The target is a response regulator receiver protein from Cyanobacteriota: MSRILIAEDEERIAAFIEKGLINNGFQVAIADNGEAALQMLEDDAFDLLLLDMQLPIKSGWIVLEKLQAQKKYIPIIIISAYFDAREVINKLPNQNIIDYVAKPFRFADLLMRIQNSLRLSNSYLAQI

The starting design is a 63-residue minibinder: SPIGYYPLFDPDGDGVLYAREPDETEEEFLRRILELAKQSGNPEAIRMAREDLEEYLRRKRQQ

The binder meets the target mainly through two strands and the loop between them. On the first strand, Y5, P7 and F9 cover a patch formed by the target's R12, I13, F16, K19 and K103. The loop and second strand run alongside target residues 103 to 108, with backbone hydrogen bonds from binder G15 to target F107 and from binder L17 to target F105. Binder D14 and D52 add salt bridges to target R106 and R12, respectively. All structures and binding outcomes here are computed, not measured.

The first candidate combines V16->E and D23->G. Binder V16 rests against target R106, while binder D23 has no lasting contact. The predicted result is no net effect on binding. E16 gains a salt bridge to R106 and G23 stays off the interface, but the starting design remains the incumbent.

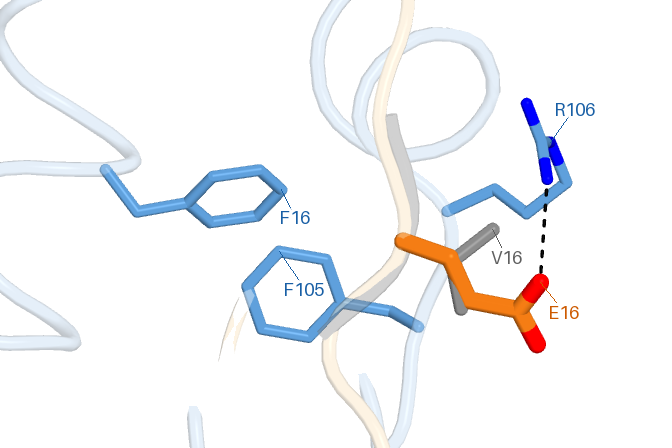
V16->E beside target F16, F105 and R106, with the old side chain gray, the new one orange and target residues blue. These views use one predicted model apiece and draw its polar contacts as dashes; the text goes by what most predictions agree on, which may be fewer bonds.

Next is I3->M, at a binder loop residue that grazes target R12. Predicted binding is unchanged. Methionine makes the same glancing contact, so the edit is set aside.

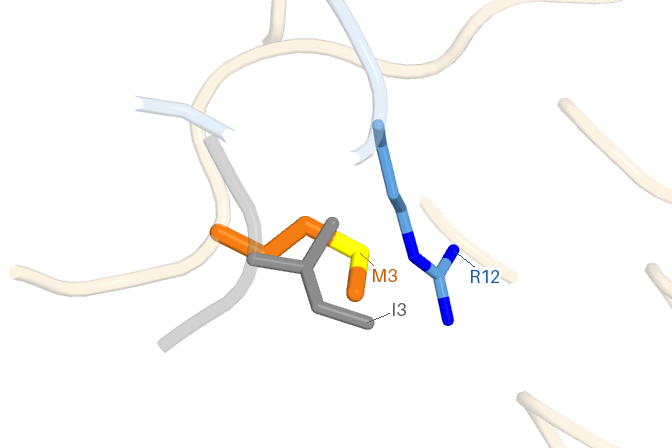
I3->M beside target R12.

Y5->F and L8->V both fall in the binder's first strand. Y5 lies against target I13 and K103, and L8 has no steady partner. Once they are made, the modelled interaction is strengthened, and this becomes the incumbent. F5 keeps both contacts and adds target A81, while V8 stays clear. Dropping the hydroxyl may suit this largely nonpolar spot, though neither edit is tested alone.

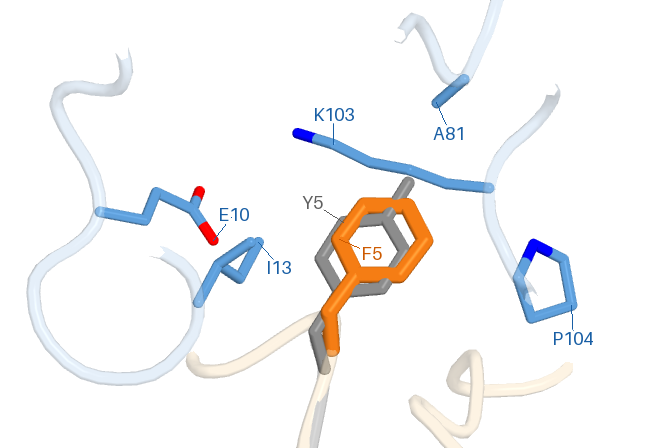
Y5->F among target E10, I13, A81, K103 and P104.

V16->E returns by itself, again replacing the valine against target R106. This time the predicted association improves, and the edit is carried forward. E16 keeps the packing and adds a salt bridge, although binder D14 stops packing on R106 and binder L17 on target F16. Charge pairing is the likely benefit. Its earlier neutral showing could reflect D23->G or the different background.

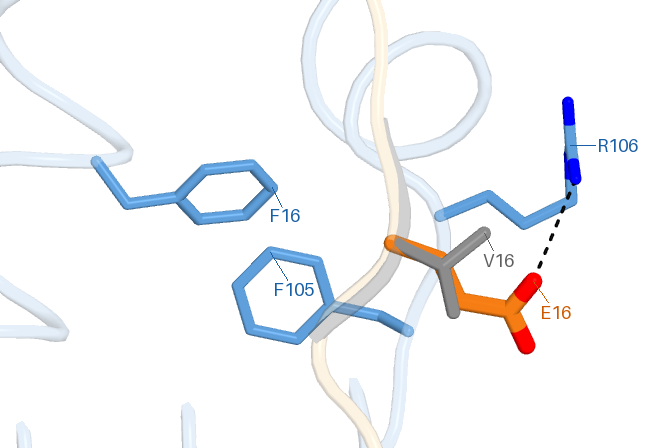
V16->E beside target F16, F105 and R106.

D14->P replaces a binder loop residue that forms a salt bridge with target R106 and a hydrogen bond to the backbone of target A108. The variant's predicted grip is looser than the incumbent's. P14 trades both bonds for packing on target F107, and binder F5 picks up target P104. The lost bonds may matter, but so may proline's constraint on the loop.

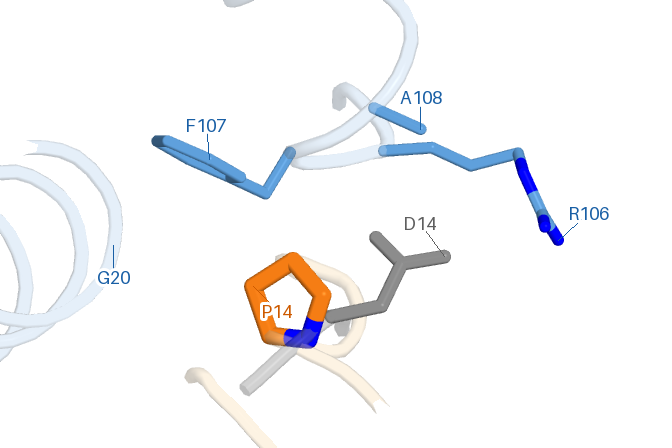
D14->P near target G20, R106, F107 and A108.

G15->L changes the binder glycine whose backbone bonds to that of target F107. The model expects much poorer binding and finds no reliable placement for the binder. A side chain probably crowds this close approach, or disfavors a turn that glycine adopts easily.

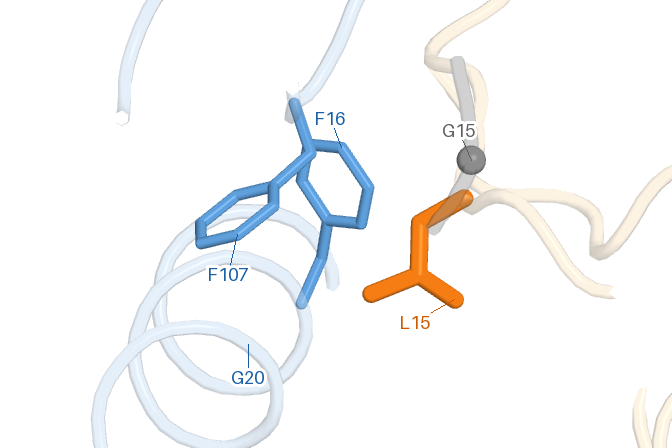
G15->L near target F16, G20 and F107.

L17->I and D52->Q come together. Binder L17 touches target I13, K103 and F105 and pairs with the F105 backbone, while D52, in the binder's second helix, pairs with target R12. What follows is a large predicted impairment, with no dependable bound structure. Isoleucine branches closer to the backbone and glutamine removes a charge, so either could be responsible.

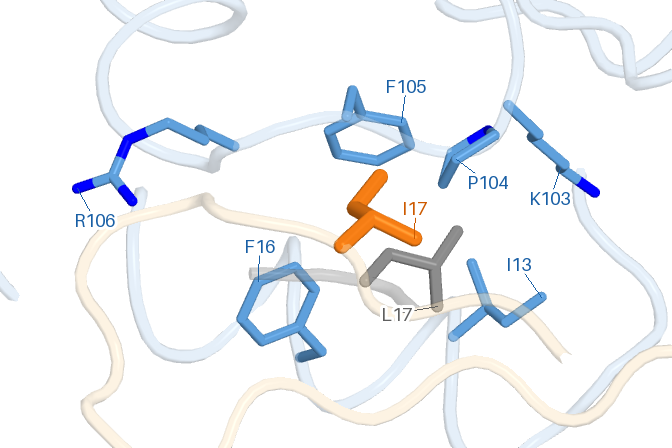
L17->I, overlaid on the earlier design's pose, with target I13, F16 and K103 through R106.

I3->A shortens the binder residue that brushes target R12. Binding after this edit is predicted to be reduced. A3 has no steady contact, though binder F5 gains target P104. Since methionine is tolerated, some bulk may help here, but so faint a contact explains little.

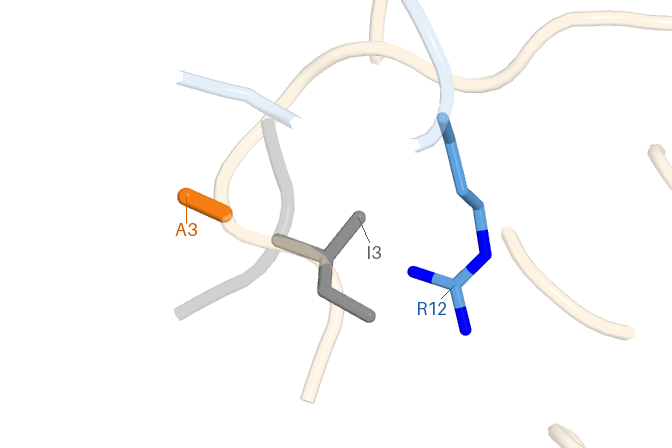
I3->A beside target R12.

L17->Y alters the binder leucine set against target I13, K103 and F105. Once it is made, the computed interaction is severely undermined, and the binder's position becomes uncertain. Together with the isoleucine candidate, this suggests a site particular about shape, where leucine fits and a rigid ring does not.

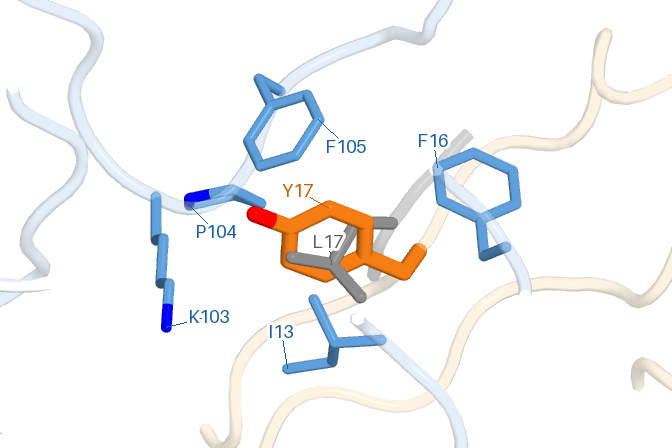
L17->Y among target I13, F16, K103, P104 and F105.

F9->Y adds a hydroxyl to the binder ring lying on target F16 and K19. The modelled association improves, giving a new incumbent. Y9 keeps that packing and hydrogen-bonds to the F16 backbone, and binder L17 regains its contact with F16. These gains apparently outweigh the loss of binder D14's bonds to target R106 and A108, and of a salt bridge between binder E44 and target K19.

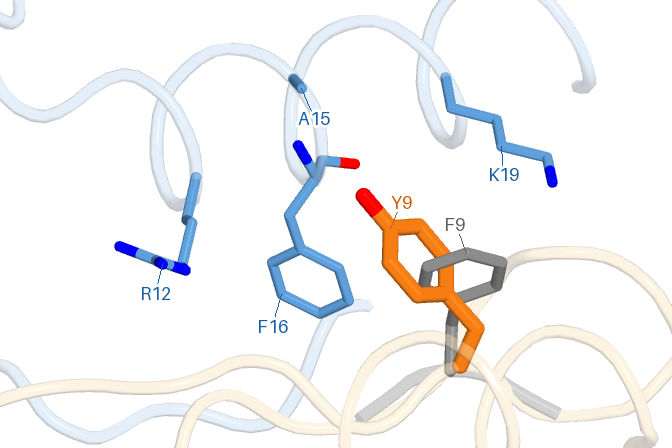
F9->Y beside target R12, A15, F16 and K19.

N42->E changes a binder loop residue with no steady hold on the target. The predicted grip is no tighter or looser, and the incumbent stays. E42 makes no lasting contact either. Binder D14 recovers both bonds while binder L17 loses target F16, a hint that D14's bonds alone are not decisive.

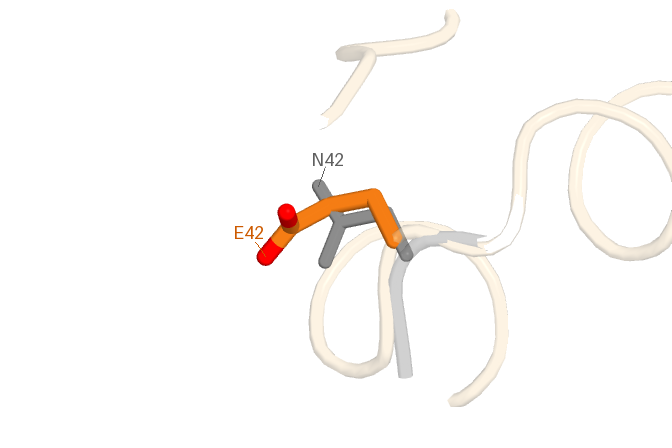
N42->E, with no target residue close enough to draw.

D12->N and D14->E edit the loop between the binder's strands. D12 has no regular partner, and D14 now leans on target F107. The model expects better binding, and both edits are kept. N12 forms a backbone hydrogen bond to target N23, while E14 stays on F107 and hydrogen-bonds to target N24. Glutamate's extra reach may help tie the loop to this target helix, but the credit cannot be divided.

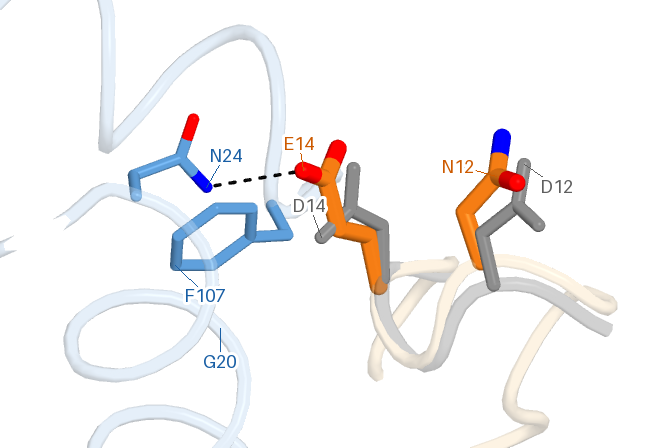
D14->E and D12->N near target G20, N24 and F107.

The binder is next changed by Y9->P and E16->V. Its Y9 packs on target F16 and K19 and bonds to the F16 backbone, and its E16 rests on target R106. Predicted binding is impaired. P9 retains only packing on F16, and V16 just skims target F16, F105 and R106. Binder F5 also loses target I13, and the loop's bonds to N23 and N24 disappear. Both edits remove side chains favored earlier, so both may contribute.

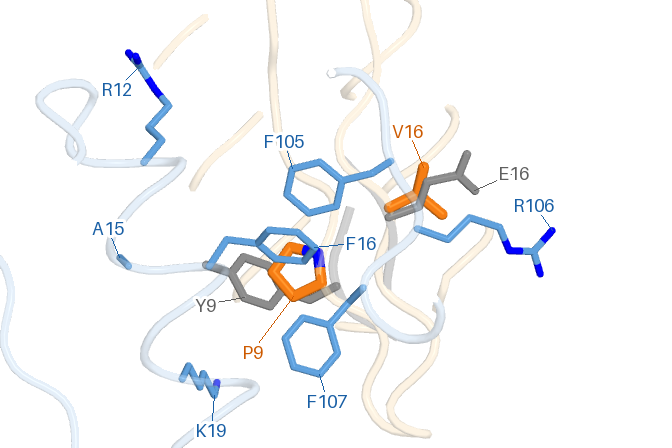
Y9->P and E16->V with target R12, A15, F16, K19, F105, R106 and F107.

G15->Y revisits the binder glycine paired with the backbone of target F107. Computed binding falls sharply, leaving no trustworthy pose. As with leucine, there seems to be no room for a bulky side chain.

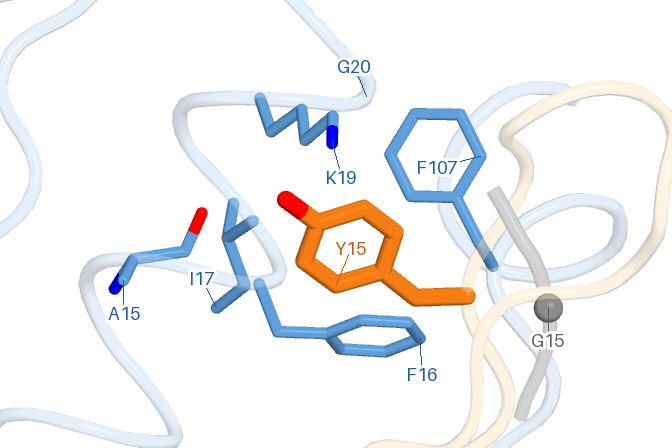
G15->Y, overlaid on the earlier design's pose, near target A15, F16, I17, K19, G20 and F107.

Y9->W and G15->L change the binder ring on target F16 and K19 and the binder glycine beside target F107. Once they are made, the predicted interaction is badly weakened, and the model cannot settle on a complex. G15->L has this effect alone, so little is learned about tryptophan.

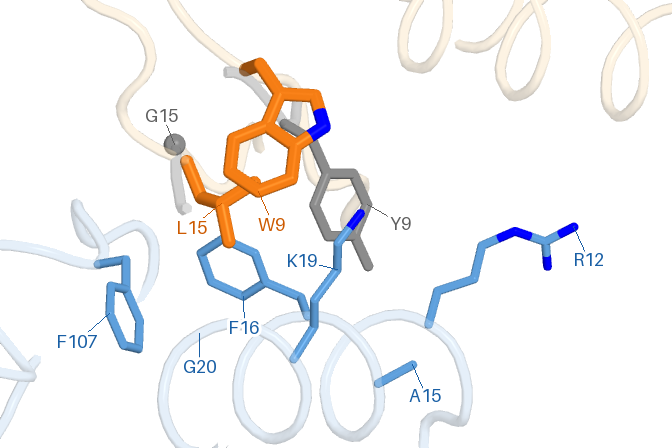
Y9->W and G15->L with target R12, A15, F16, K19, G20 and F107.

A19->I enlarges the second-strand binder residue that sits against target P104. The predicted association deteriorates greatly, with no well-defined binding position. Alanine probably fits a gap too narrow for a branched side chain.

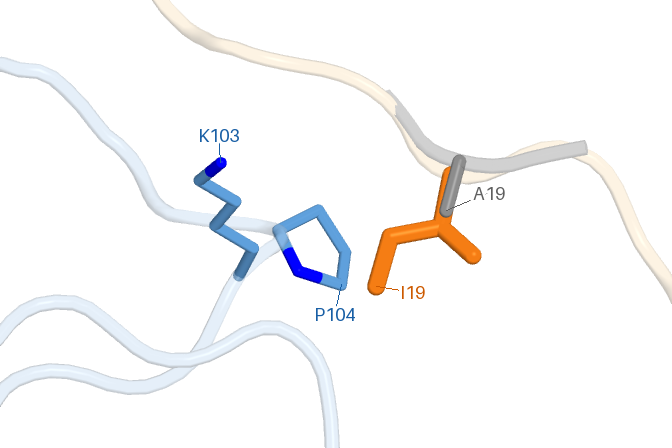
A19->I, overlaid on the earlier design's pose, beside target K103 and P104.

The best design overall carries Y5->F, L8->V, F9->Y, D12->N, D14->E and V16->E. It is predicted to bind far better than the start, with a confidently modelled interface.

Its sequence is: SPIGFYPVYDPNGEGELYAREPDETEEEFLRRILELAKQSGNPEAIRMAREDLEEYLRRKRQQ

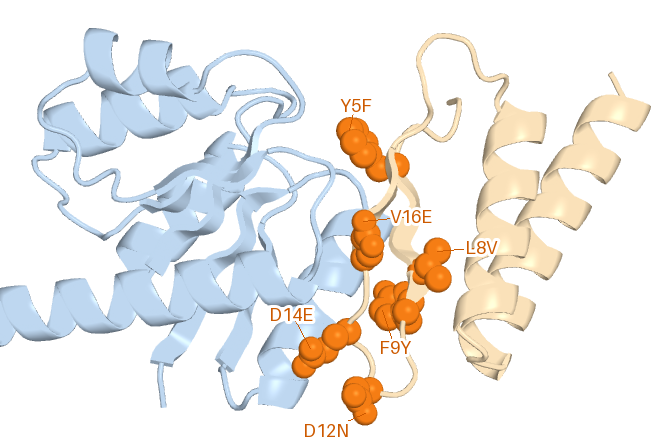
The final complex, with the target pale blue, the binder pale orange and side chains that differ from the start as orange spheres.

The predictions favor a binder that covers the target's nonpolar patch while pairing its backbone with target F105 and F107. On the binder's first strand, that means phenylalanine at 5 against target I13, A81 and K103, proline at 7 on R12 and F16, and tyrosine at 9 to both pack on and hydrogen-bond to F16. The positions that look least forgiving are binder 15, 17 and 19, where the model prefers glycine, leucine and alanine.

Around that core, it favors binder glutamate 16 beside target R106, the N12 and E14 pair facing target N23 and N24, and some bulk at binder 3. Binder D52 keeps its salt bridge to target R12, though its value is never isolated. The changes to avoid, by these predictions, are large side chains at binder 15 or 19, tyrosine at 17, proline at 14, and probably proline at 9.